# Mutational analysis of a minibinder against a Sphingobacteriaceae oxidoreductase domain protein

The target was an oxidoreductase molybdopterin-binding domain-containing protein from Sphingobacteriaceae.

Target sequence: MKAKRLYLTFFILSILMIGEIRAQVLLDIDGDVAQKVALTMAELNHLPMQQYVVTGEHHDTITYDVIQLTHVLALAGVPTKDQLKGEELQKIVVVTAGDGYKVVFSLPELDPKTEGGAVLLAIGQAGKPLNKQVGPLQIIAPNDRLHSRWVREARHIDILYSTH

Starting minibinder: MKEKIVEELLEIVEKYKDEPDKDKLFKALIDALDKAREELDESDESDEEKQKNYKFINKAYALMYQFVKGQISYEEFEKKLRQ

This is the structural model for those sequences.
């Protein structure tokens, strides 16, 4: 009896500790999707990673560890450019930061037709976590001249139809 | 290429059937699909054939997520992959 009760107590405590660590959702995807998706850092780290290098004002380089945003959205069943037809072309992607800041992309503009991809999700910097002022996740929009759509602490993505 | 990918994914699921850490299954399935995408990127197949296979690979990513999260059964996963 004592040994069986001890195993049960240890098992319950272990599950709770593991669940809390693994249950931290960093990004969710909702809206007009085949399925809602909630991703942890561990799951994001399994997606196809590439590097995106930016040269700063002082000739410093920043090497971001990035995922094509379309690869992230594929987990929710969001179609790629090849499958964007009819009503899919009028969909928008609303990215919301942890502090409520929001930006909008069109769904077609996410497709990586250009070098480095059209829109990226940064999850690290040179193999390390992003700076805590921008992380844990940041949107990188390489084709924008201004960084106002480089959403810091990106937390939510909603796929919606354009209302206009 | 679809049939080969389907059989590989199902073999991975069988290999991990007794694994309690579902993250290991998730990683193995992602790695297989990433490899398939890279091979397709580098193939000399026609644009039409490549687009057909990209469509399947995207579907497989979504189904793999549903399966690993317990939202669909193994039977549903296999059936939908083969459709």
């Amino acid at each position: 009896m004592k040994a069986k009760r001890l195993y049960l107590t240890f098992f319950i405590l272990s599950i709770l500790m593991i669940g809390e660590i693994r249950a931290q959702v960093l990004l969710d995807i909702d809206g007009d999707v085949a399925q809602k998706v909630a991703l942890t850092m561990a799951e994001l780290n399994h997606l196809p990673m590439q590097q995106y290098v930016v040269t700063g004002e002082h000739h410093d380089t920043i090497t971001y560890d990035v995922i094509q945003l379309t690869h992230v959205l594929a987990l929710a069943g969001v179609p790629t450019k090849d499958q964007l037809k009819g009503e899919e072309l009028q969909k928008i992607v609303v990215v919301t930061a942890g502090d409520g800041y929001k930006v909008v992309f069109s769904l077609p503009e996410l497709d990586p037709k250009t070098e480095g991809g059209a829109v990226l999700l940064a999850i690290g910097q040179a193999g390390k976590p992003l700076n805590k002022q921008v992380g844990p996740l940041q949107i990188i929009a390489p084709n924008d001249r201004l960084h106002s759509r480089w959403v810091r602490e990106a937390r939510h993505i909603d796929i919606l139809y354009s209302t206009h | 290429m679809k049939e080969k990918i389907v059989e590989e994914l199902l073999e991975i699921v069988e290999k991990y059937k007794d694994e309690p850490d579902k993250d290991k299954l998730f990683k193995a399935l992602i790695d297989a699909l990433d490899k398939a995408r890279e091979e397709l990127d580098e193939s000399d197949e026609s644009d039409e054939e490549k687009q057909k296979n990209y469509k399947f690979i995207n579907k497989a990513y979504a189904l793999m997520y549903q399966f690993v999260k317990g939202q669909i059964s193994y039977e549903e996963f296999e059936k939908k992959l083969r459709q």

All structures and binding effects described here were computed rather than measured and, however plausible, remain predictions.

(1) Y65F scored about level with the starting design, which remained the running best. In helix 3 of the binder, Tyr65 had rested against target Val37 and hydrogen-bonded to the backbone of Ala38. Phenylalanine, lacking the hydroxyl, gave up that bond but packed more broadly, against target Val37, Leu39, Glu43 and Leu75. The loss and the gain may have offset each other.

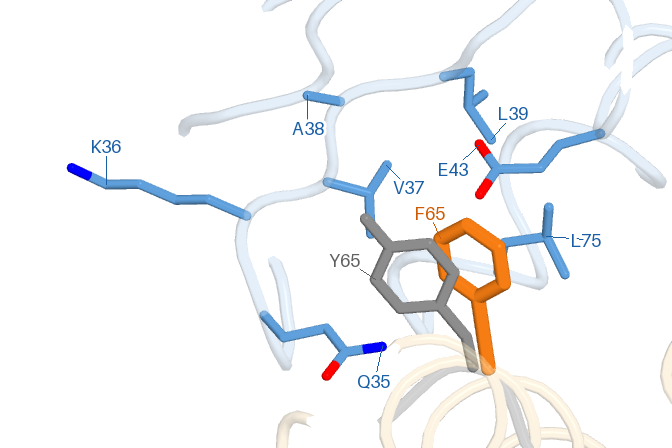
Y65F near target Val37, Ala38, Leu39, Glu43 and Leu75, with the old side chain in gray, the new one in orange and target residues in blue. Each close-up shows one of several predicted models, with close polar atoms joined by dashes; the text goes by what most predictions agree on, which may be fewer bonds.

(2) The predicted effect of E38D was neutral, and the mutation was not kept. Neither glutamate nor the shorter aspartate made lasting contact with the target from this helix 2 position. A hydrogen bond appeared elsewhere, between binder Asn58 and target Gln83, without evident benefit.

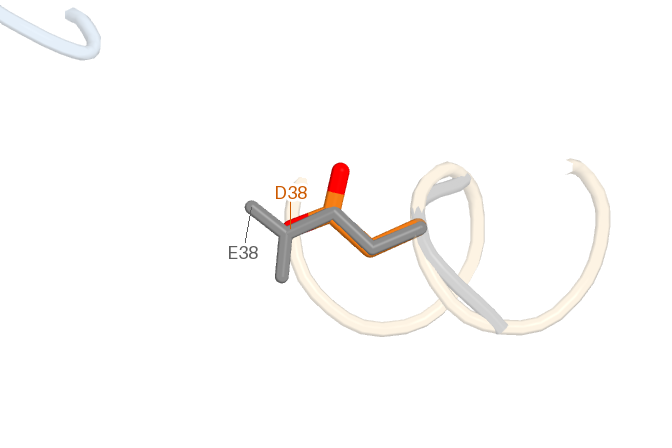
E38D, with the old binder laid onto the new pose and no target residue near enough to draw.

(3) D23T, K27Y and Y65L together scored far below the running best and were discarded. Binder Asp23 and Lys27, in helix 2, had both lain against target His46, with Asp23 also forming a hydrogen bond to it, while Tyr65 had engaged target Val37 and Ala38. The variant could not be placed reliably on the target, so its contacts were unknown. Disturbing both patches at once may have been too costly, but no single mutation could be blamed.

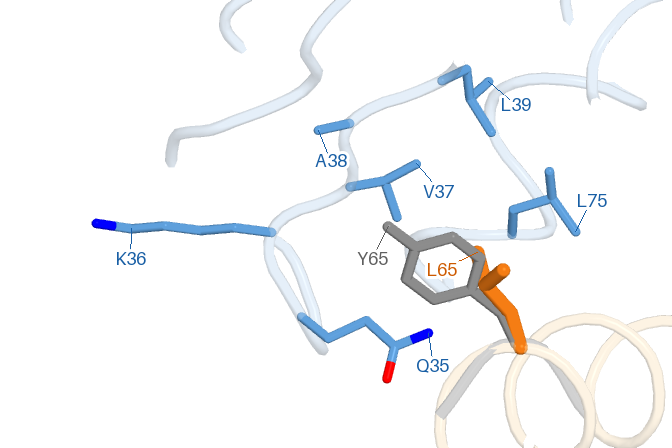
Y65L near target Val37, Ala38, Leu39 and Leu75, with the variant laid onto the earlier pose.

(4) Combining D23Y, Y65F and Q71E had a strongly negative predicted effect, and the starting design was retained. A bulky ring replaced the aspartate that had bonded to target His46, and a negative charge replaced binder Gln71, a loop residue that only grazed target Gln35. No dependable binding geometry emerged. Since Y65F alone had been neutral, suspicion fell on the other mutations or on the combination.

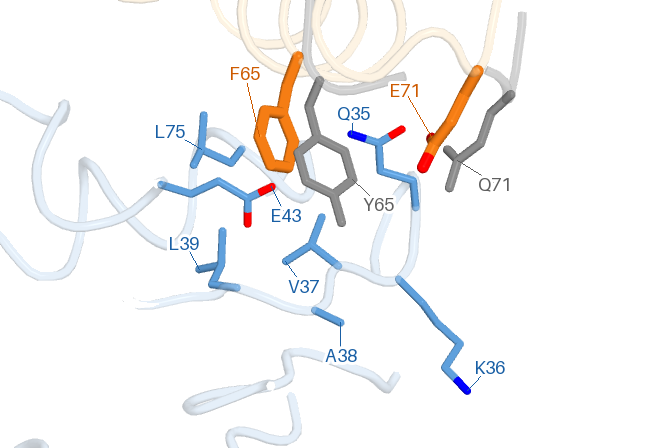
Y65F and Q71E, shown with target Gln35, Val37, Leu39 and Glu43.

(5) With I30Q, A62G and M64A, the design scored far below the running best and was set aside. Binder Ile30 had packed against target Leu47, the backbone of Ala62 had bonded to target Gln35, and Met64 had brushed target Leu75. The variant's position on the target was too uncertain for contacts to be assigned. The mutations removed nonpolar surface and put a flexible glycine into helix 3, either of which could have contributed.

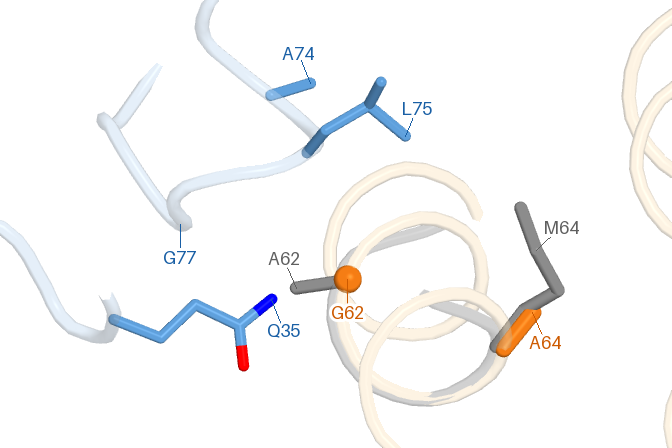
A62G and M64A near target Gln35, Ala74 and Leu75, with the variant superimposed on the earlier pose.

(6) For I30F, K59R and A62V the predicted effect was positive, and all three were carried forward in a new running best. Whereas binder Ile30 had reached only target Leu47, Phe30 spread across Leu47, Pro48, His71 and Leu75, a largely nonpolar patch suited to an aromatic ring. Val62 kept the backbone hydrogen bond to target Gln35 and added packing against it, while Arg59, like the lysine before it, made no persistent contact. Elsewhere, binder Phe26 gained contact with target Leu47, and binder Arg37 and Asn58 bonded to the target's Thr80 backbone and Gln83, respectively. This trial alone could not apportion the credit.

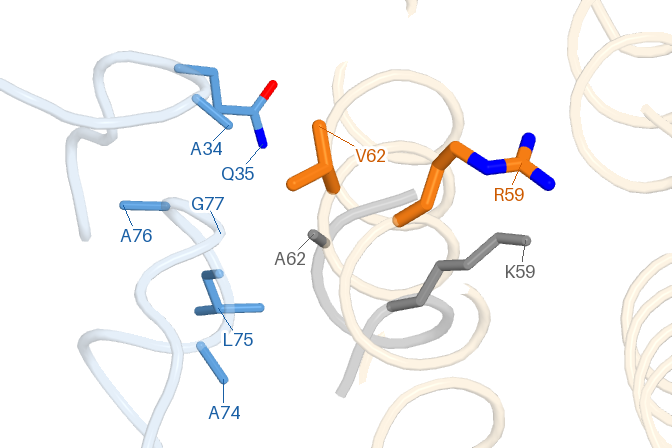
A62V and K59R, shown with target Ala34, Gln35, Ala74 and Leu75.

(7) The reversion F30I scored below the running best, so Phe30 stayed. Isoleucine again touched only target Leu47, giving up Pro48, His71 and Leu75. Binder Phe26 also lost its packing against target Leu47 and Leu75, and Arg37 its bond to the target's Thr80 backbone, although binder Asp34 now met Pro48. This mutation isolated a contribution from Phe30, which probably both covered the patch and helped seat its neighbor Phe26.

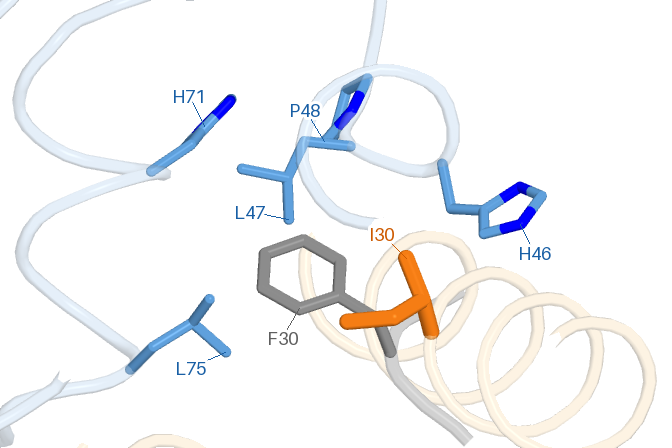
F30I beside target His46, Leu47, Pro48, His71 and Leu75.

(8) Y65F, applied this time to the design from trial 6, had a positive predicted effect and joined the running best. Tyr65 had contacted target Gln35 and Val37 and bonded to the Ala38 backbone, whereas Phe65 lay against Val37, Leu39, Glu43 and Leu75. Binder Arg37 lost its hydrogen bonding to target Thr80. Phe65 had the same partners as in the neutral trial 1, so its contacts alone did not explain the difference. Possibly the ring was worth more once Phe30 also bordered target Leu75, forming a more continuous nonpolar surface.

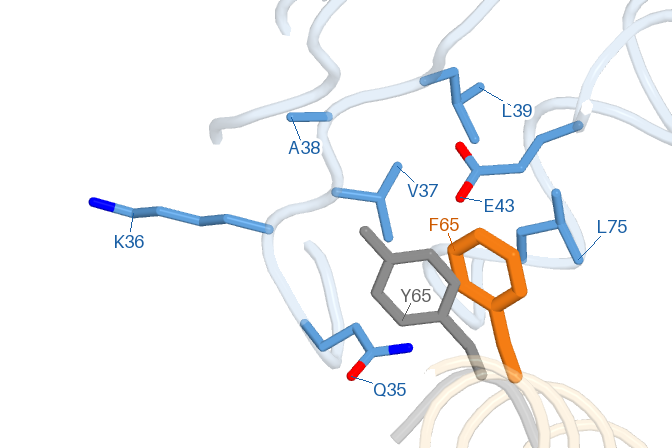
Y65F among target Gln35, Val37, Ala38, Leu39, Glu43 and Leu75.

(9) The predicted effect of Y54K was negative, and the tyrosine was retained. Both side chains reached from helix 3 to pack against target Asp82 and Gln83. Lysine added a salt bridge to Asp82, and another formed between binder Asp41 and target Lys113, so the contacts did not account for the decline. Exposed ion pairs often repay little of the cost of shedding water and ordering a flexible side chain, which may have applied here.

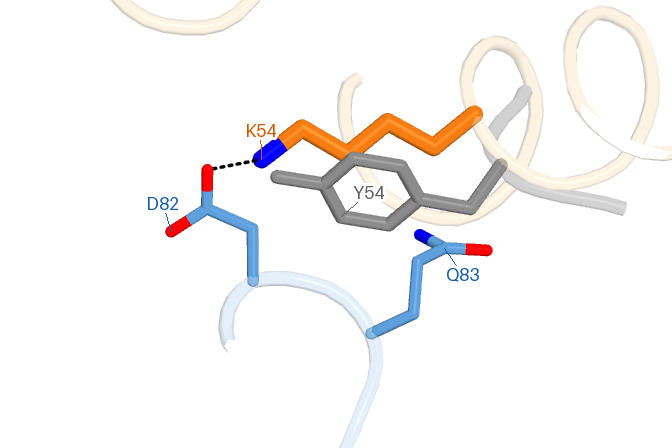
Y54K next to target Asp82 and Gln83.

(10) A variant carrying D23P, Q51E and K69H scored far below the running best and was dropped. Binder Asp23 had contacted target His46, Gln51 had lain against target Lys85, and Lys69 had formed a salt bridge with target Glu43. The variant yielded no trustworthy model of the complex. Proline may have disturbed helix 2, and the shorter, mostly uncharged histidine may have been unable to sustain the salt bridge, but these possibilities were not separated.

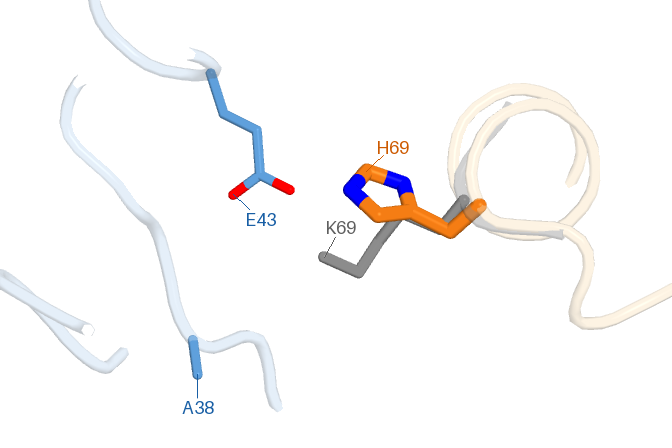
K69H near target Ala38 and Glu43, with the variant laid onto the earlier pose.

(11) R37S, Y61L and V62A jointly had a large negative predicted effect, and none was kept. Ser37 hydrogen-bonded to target Lys81, where Arg37 had packed despite their like charges. Leu61 only skimmed target Ala74 and Leu75, whereas Tyr61 had sat against Ala74, and Ala62 made a backbone bond to target Gln35 without valine's packing. Binder Tyr54 and Asn58 gained contacts with target Gln83, but Asp34 lost its bond to target His71. Thinner packing along helix 3 was a plausible cause, though not an isolated one.

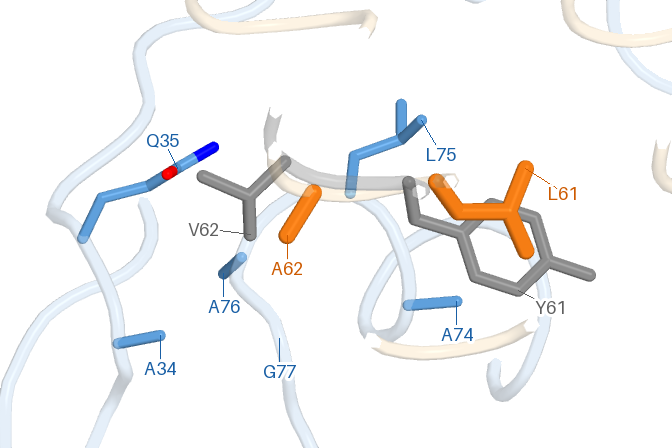
V62A and Y61L, shown with target Gln35, Ala74 and Leu75.

(12) Y61F scored neither clearly above nor below the running best, which kept Tyr61. Phenylalanine packed against target Ala74 just as tyrosine had. The hydroxyl therefore seemed dispensable, with the ring supplying the contact.

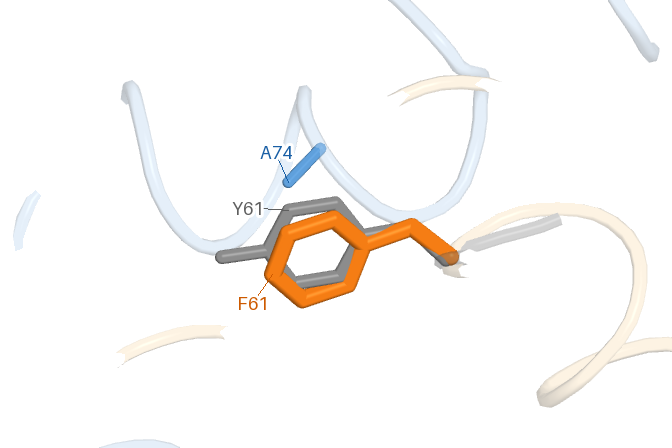
Y61F beside target Ala74.

(13) Together, R37K, D47E and Y54A left the prediction essentially unchanged and were not adopted. Lys37 hydrogen-bonded to target Thr80 in place of arginine's close approach to Lys81, and Glu47 formed a salt bridge with target Lys85, which the shorter Asp47 had scarcely reached. Ala54 lost tyrosine's contact with target Asp82 but still touched Gln83 and made a backbone hydrogen bond to it. A ring at position 54 was thus not essential in this combination, although gains and losses may have cancelled.

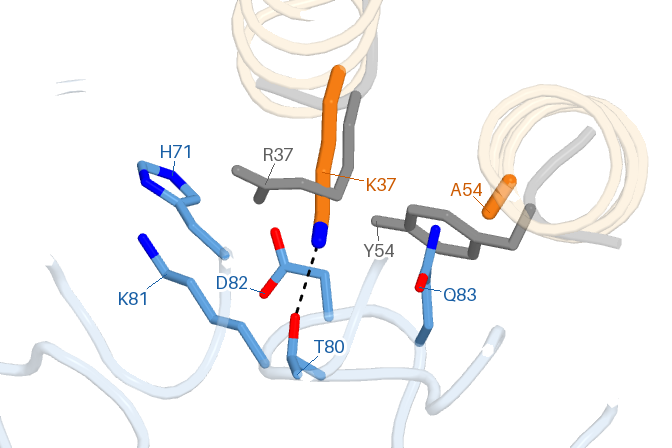
Y54A and R37K, shown with target Thr80, Lys81, Asp82 and Gln83.

(14) The combination of F30V, R37M and N58H scored below the running best and was rejected. Val30 kept contact with target Leu47 and Pro48 but not His71 or Leu75, Met37 hardly reached target Lys81, and His58 leaned on target Gln83 without asparagine's hydrogen bond. Despite some new contacts elsewhere, binder Phe26 lost target Leu47, and binder Asp34 lost its bond to His71. The resemblance to trial 7 suggested that losing the ring at position 30 contributed, though the other mutations may also have mattered.

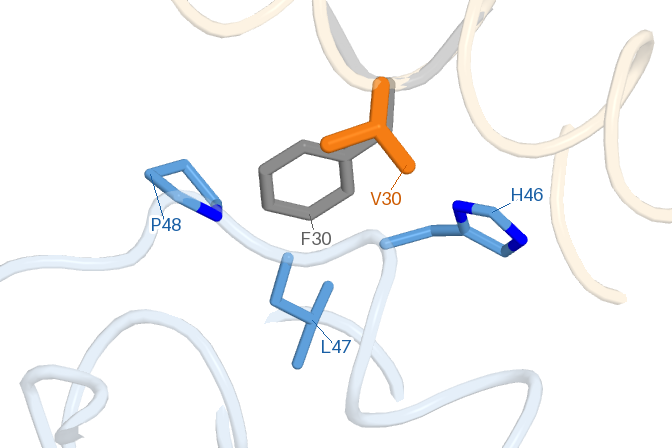
F30V near target His46, Leu47 and Pro48, with the old binder laid onto the new pose.

(15) D23L scored far above the running best and was adopted. In the preceding design, binder Asp23 had only rested against target His46, without the hydrogen bond seen at the start. Leucine kept that contact and extended along the target helix to Ala42 and Glu43. The gain probably reflected a close nonpolar fit, perhaps helped by removing a negative charge near Glu43. Threonine, tyrosine and proline had appeared here only alongside other mutations, in variants that fared very poorly, so the benefit could not be generalized to any replacement of aspartate.

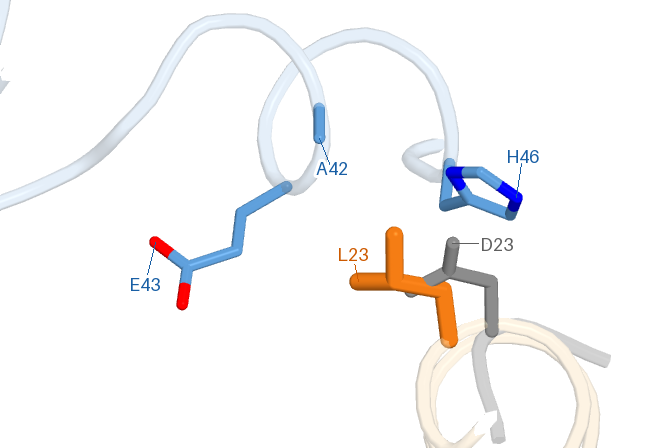
D23L beside target Ala42, Glu43 and His46.

The design from trial 15 was the best overall. It carried D23L, I30F, K59R, A62V and Y65F, scored far above the starting design and had a confidently modelled interface.

Final sequence: MKEKIVEELLEIVEKYKDEPDKLKLFKALFDALDKAREELDESDESDEEKQKNYKFINRAYVLMFQFVKGQISYEEFEKKLRQ

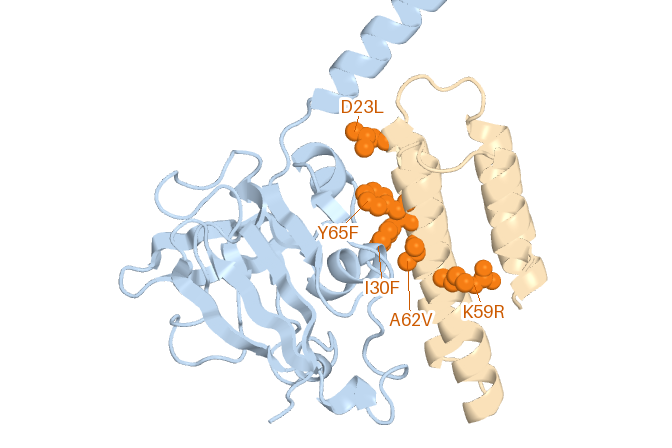
The final complex, with the target in pale blue, the binder in pale orange and the side chains that differ from the start as orange spheres.

Against this target, the predictions favored a nonpolar face spanning binder helices 2 and 3. The best-supported choices were leucine at position 23, against target Ala42, Glu43 and His46, and phenylalanine at position 30, over Leu47, Pro48, His71 and Leu75. Phenylalanine at position 65, against target Val37, Leu39, Glu43 and Leu75, was favored only once the trial 6 mutations were present. Binder Phe26, an aromatic ring at position 61 and Val62 completed this face, although their individual contributions were not established.

Polar contacts surrounded that core, joining binder Asp34 to target His71, Asn58 to Gln83, Gln66 to Gln35 and Lys69 to Glu43. Variants that added salt bridges to target Asp82 or Lys85, however, brought no predicted gain. The predictions disfavored a smaller aliphatic residue at position 30 and lysine at position 54. With less certainty about the cause, they also disfavored combinations that thinned the packing at positions 61 and 62, or that disturbed the contacts with target His46 and the helix 3 contacts together.